Nanobody variants against a Fervidobacterium putative transcriptional regulator

The target is a putative transcriptional regulator from Fervidobacterium, possibly one domain of it: MRRKCACQHRGEGHHGPHICEQIGFSVGDYLTAVILKELSKKPMHGYELYDKISQAEYYPFKHDQSVIYSLLRKLNAHGLVSYSLQEGNGGLRKVYEITEEGLKYLEQLVEYISRLKQAFDLFLNA

The starting binder is a nanobody, numbered sequentially along its chain: EVQLVESGGGVVQPGGSLRLSCVASRIIDDLDLMAWYRQTPGNQRDWLATINWTRKSAYADSVKGRFTVSRDNAKNTVYLQMNSLRPEDTALYYCRDPFPQYWGQGTLVTVSS

All structures and binding effects here are computed predictions, not measurements.

The mutation A58S is predicted to make the nanobody bind worse than the starting design, which serves as the baseline until a variant improves on it. A58, in CDR2, rests against target L103 and K104, and with serine the binder has no reliable placement. A hydroxyl may be poorly suited to these nonpolar side-chain carbons.

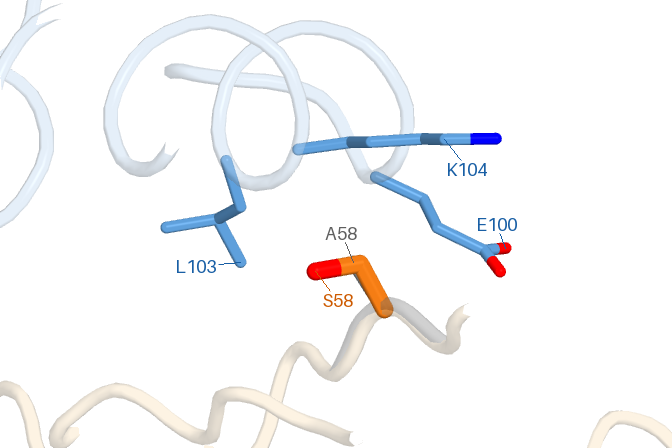
A58S is overlaid on the baseline pose, with the old side chain gray, the new one orange, and target E100, L103 and K104 blue. Dashes in these pictures mark polar contacts in a single prediction; the text goes by what most predictions agree on, which may be fewer bonds.

For A58V, predicted binding to the target is lower. Valine keeps the position nonpolar, yet the complex becomes uncertain. Its branched side chain may need more room than alanine has against target L103 and K104.

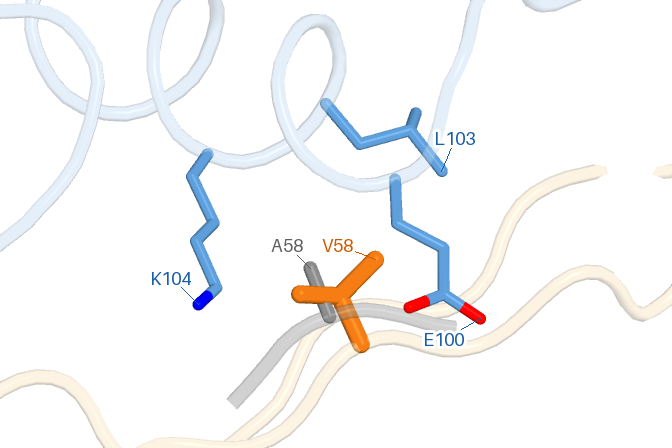
A58V is shown with target E100, L103 and K104.

Computationally, the variant carrying F99E binds less favorably than the baseline. F99, in CDR3, lies against target K37, L106 and V110. Glutamate could in principle pair with the lysine, but no clear binding mode emerges, plausibly because a charge replaces the ring covering two hydrophobic residues.

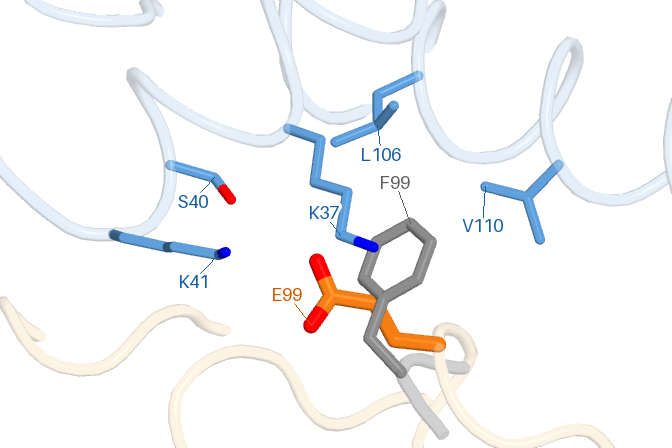
F99E is overlaid on the baseline pose near target K37, L106 and V110.

Together, N52S and A58P are predicted to weaken binding. In CDR2, N52 grazes target S40, I98 and L103, while A58 meets target L103 and K104. The variant cannot be placed with confidence. Proline may strain the backbone, but its effect cannot be separated from that of shortening residue 52.

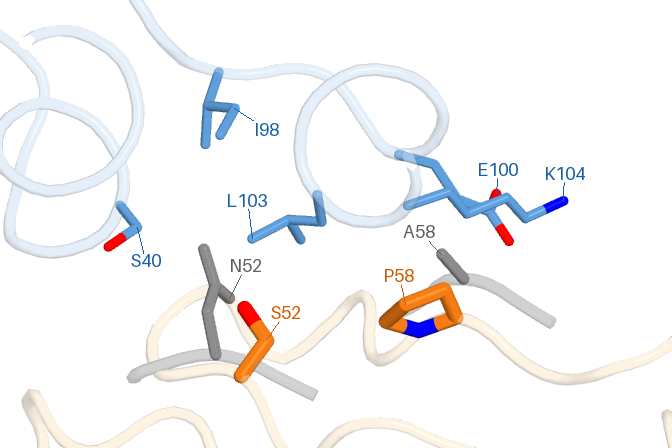
N52S and A58P are shown with target S40, I98, L103 and K104.

For F99I, modelled binding is lower. Isoleucine is hydrophobic, but the variant has no dependable fit. This suggests that spanning target K37, L106 and V110 also takes the reach or flat shape of phenylalanine.

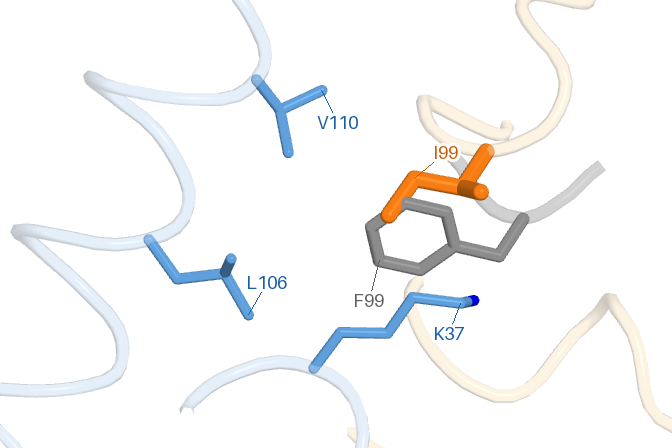
F99I is shown with target K37, L106 and V110.

The binder carrying A58Y compares unfavorably with the baseline in predicted binding. A large ring replaces the methyl group beside target L103 and K104, and the binding geometry is left unresolved. Crowding against the target helix is a likely cause.

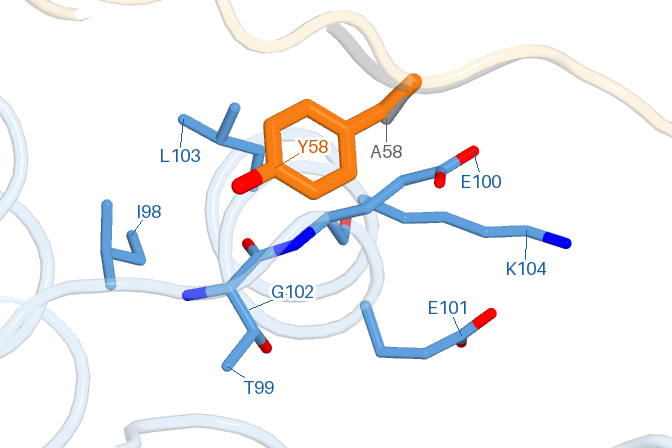
A58Y is overlaid on the baseline pose near target residues I98 through K104.

A58L is expected to make the nanobody bind worse. Leucine would ordinarily suit a neighbor like target L103, but the alanine's packing gives way to an uncertain complex. As with valine and tyrosine, the added bulk probably does not fit.

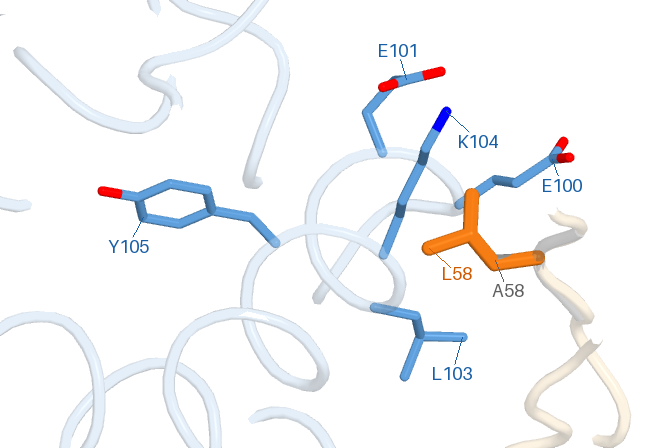
A58L is overlaid on the baseline pose near target E100, L103 and K104.

For L31Y with S57Y, computed binding is lower. L31, in CDR1, leans on target K41, and S57, in CDR2, just reaches target E100 and L103. With two tyrosines, no convincing arrangement is found. Either ring might be too large for its site.

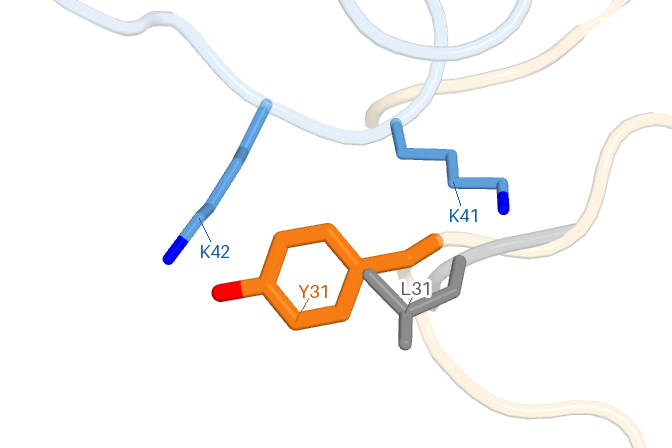
L31Y is shown with target K41 and K42.

Computationally, the A35V variant binds less well than the baseline. A35, in CDR1, makes only marginal contact with target E107, and valine leaves the binder's position in doubt. The extra methyl groups may disturb binder Y37, W47 and R96, which gather around that glutamate.

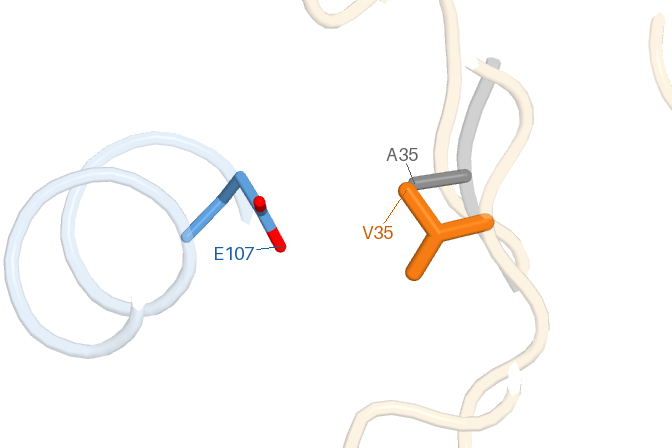
A35V is shown with target E107.

T50K is predicted to make binding worse. T50, in CDR2, also sits at the edge of target E107, so lysine might offer a salt bridge, but no trustworthy complex results. Binder R96 already pairs with that glutamate, and there may be little space for another long, positive side chain.

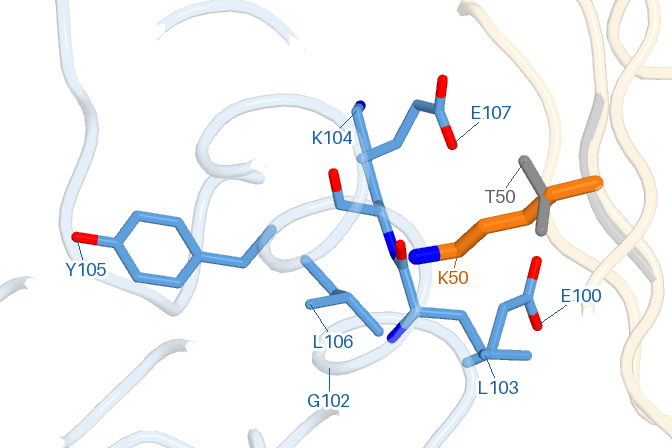
T50K is overlaid on the baseline pose near target L103, K104 and E107.

For N52R with Q101D, predicted binding falls. Binder N52 lightly contacts target S40, I98 and L103, and Q101, in CDR3, hydrogen-bonds to target S114. The variant's contacts are too uncertain to read. Arginine may be unwelcome near target K41 and K42, or aspartate may be too short to keep the hydrogen bond.

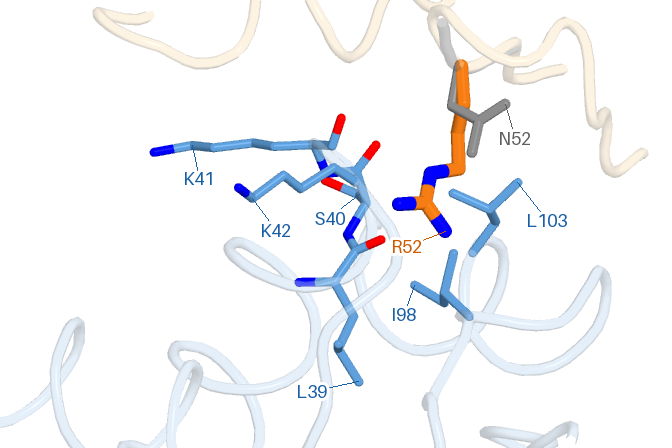
N52R is overlaid on the baseline pose near target S40, K41, K42, I98 and L103.

The binder carrying P98L is computed to bind far more favorably and becomes the baseline. In CDR3, proline only brushes target V110, whereas leucine brushes both E107 and V110. Binder T50 gains packing against target E107, while binder Y37 loses its packing against E107 and E111, and R96 loses its salt bridge to E107. These contacts do not account for so large a gain. Removing proline's backbone constraint may let the loop settle better against the helix.

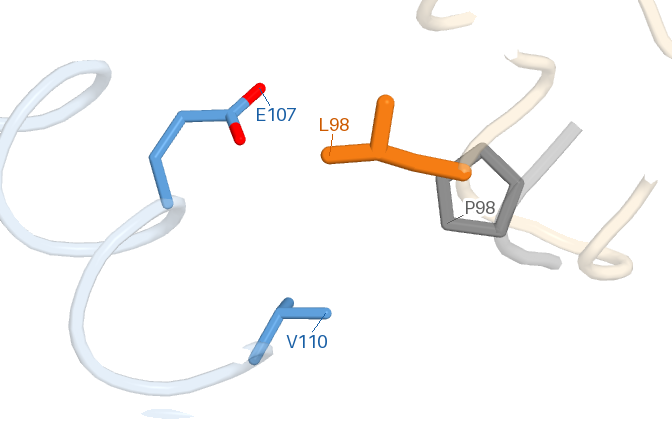
P98L is shown with target E107 and V110.

W53I and T54L, added to P98L, are predicted to make the nanobody bind better, and both join the baseline. Neither original CDR2 residue has a consistent target contact. Now I53 grazes target K41 and L54 packs against target P43, a loop proline whose nonpolar ring suits leucine. Binder R96 regains its salt bridge to target E107, while T50 loses its hydrogen bond and packing there. The proline contact is a plausible contributor, although neither mutation is tested alone.

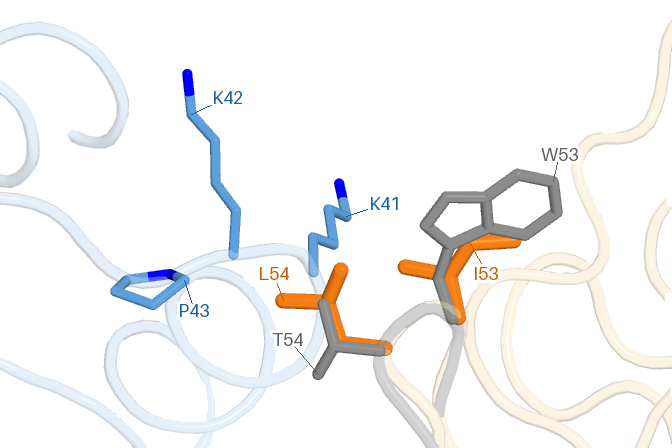
W53I and T54L are shown with target K41, K42 and P43.

For D32E, predicted binding is about steady, and the mutation is not kept. Both aspartate and glutamate at this CDR1 position lie against target K41, so either length of acidic side chain seems acceptable. The salt bridge from binder R96 to target E107 disappears without an evident net cost.

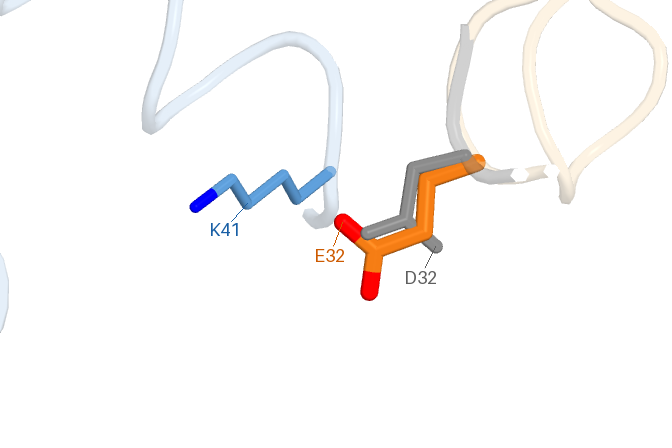
D32E is shown with target K41.

Computationally, the variant with I53V and R96H binds comparably to the baseline, which stays unchanged. Valine skims target K41 just as isoleucine does. Histidine, in CDR3, gives up the salt bridge to target E107 and finds no lasting contact. Meanwhile binder T50 hydrogen-bonds to E107, both T50 and L98 pack against it, and binder A58 loses its packing on target L103. The new contacts may compensate for the missing charge pair.

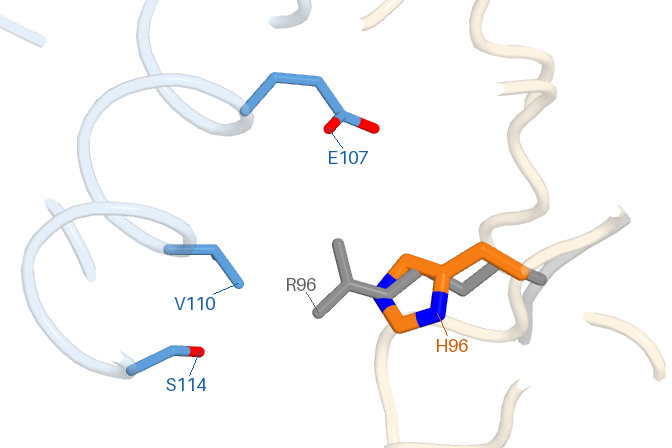
R96H is shown with target E107, V110 and S114.

M34V makes no clear difference to predicted binding and is not carried forward. Neither side chain at this CDR1 position engages the target consistently, which may explain the tolerance. The neighboring binder residue L33 stops packing against target S40, with little apparent consequence.

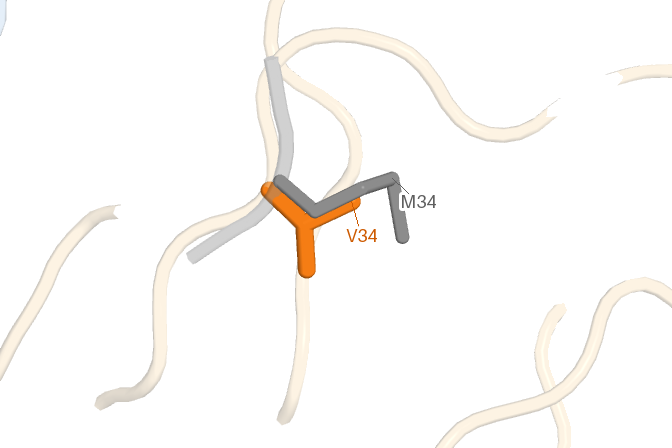
M34V is shown with no target residue close enough to draw.

For P100R, predicted binding is higher, and the mutation enters the baseline. Neither proline nor arginine at this CDR3 position holds a contact with the target, so the effect appears indirect. Binder L33 gains packing against target L106, binder L98 packs against E107, and binder Q101 hydrogen-bonds to S114. Packing between L33 and target S40 is lost, as is the salt bridge from R96 to E107. Replacing the proline may free the loop to position its other side chains better.

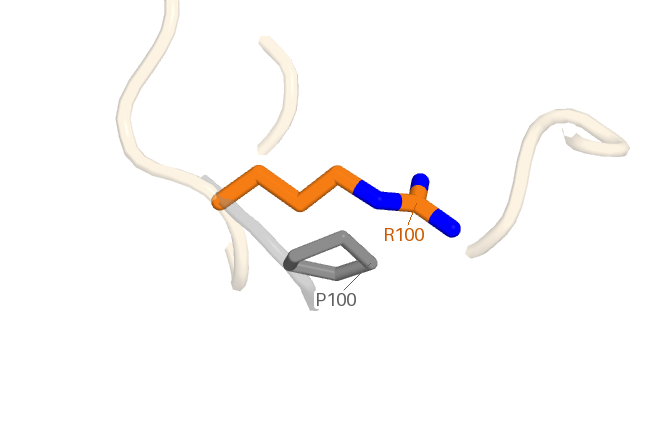
P100R is shown with no target residue close enough to draw.

The binder carrying F99L and Q101R is modelled to bind far less favorably than the baseline, and neither mutation is kept. Leucine retains the contact with target K37 but loses those that phenylalanine makes with L106 and V110. Arginine loses the hydrogen bond to target S114 and puts a positive charge near target K117. Binder Y37 gains a hydrogen bond to target E111 but no longer packs against E107. Lost hydrophobic cover and charge repulsion could both contribute, in unknown shares.

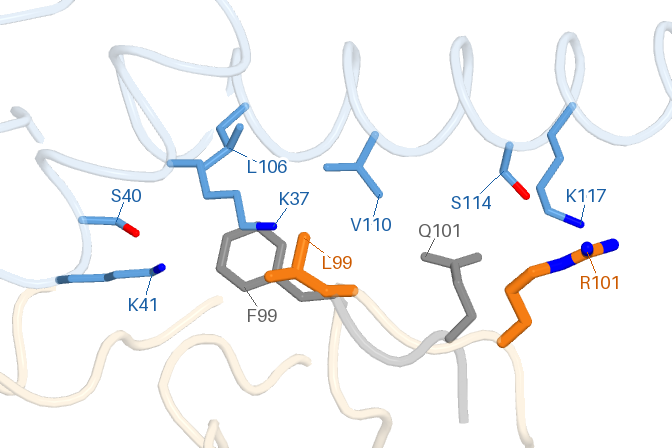
F99L and Q101R are shown with target K37, L106, V110, S114 and K117.

The best design overall carries W53I, T54L, P98L and P100R. It is predicted to bind far better than the starting nanobody, with a confidently modelled interface, and its sequence is: EVQLVESGGGVVQPGGSLRLSCVASRIIDDLDLMAWYRQTPGNQRDWLATINILRKSAYADSVKGRFTVSRDNAKNTVYLQMNSLRPEDTALYYCRDLFRQYWGQGTLVTVSS

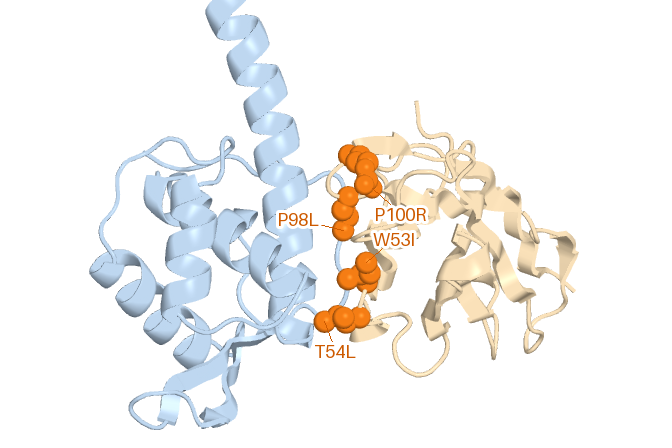
The final complex is shown with the target pale blue, the binder pale orange, and the side chains that differ from the start as orange spheres.

Against this target, the predictions favor a binder that covers the nonpolar parts of the helical surface from E100 to S114 and supplies partners for its polar side chains. Binder position 99 does best as phenylalanine, spanning target K37, L106 and V110. Two binder leucines add to that cover, L33 on target L106 and L98 on target E107 and V110. In the framework, aromatic W47 lies against target K104 and E107, and Y37 both packs against and hydrogen-bonds to E107. Binder D61 and R96 form salt bridges with target K104 and E111, respectively, although R96 appears replaceable in an earlier baseline. Neutral Q101 hydrogen-bonds to target S114.

In CDR2, the predictions favor a small alanine at 58, which ends up against target E100. Binder N52 hydrogen-bonds to the backbone of target S40, and K56 lies along target I98, T99 and L103. The aliphatic pair I53 and L54 is favored too, as is replacing the CDR3 prolines with L98 and R100, though of these four only L98 is among the final design's main contacts.

The changes to avoid, on these predictions, are larger or polar residues at binder position 58, loss of the ring at 99, and valine at 35 or lysine at 50 beside target E107. Charged residues at 101, replacements for N52, and tyrosines at 31 and 57 also look unfavorable, with less certainty because each appears only alongside another mutation.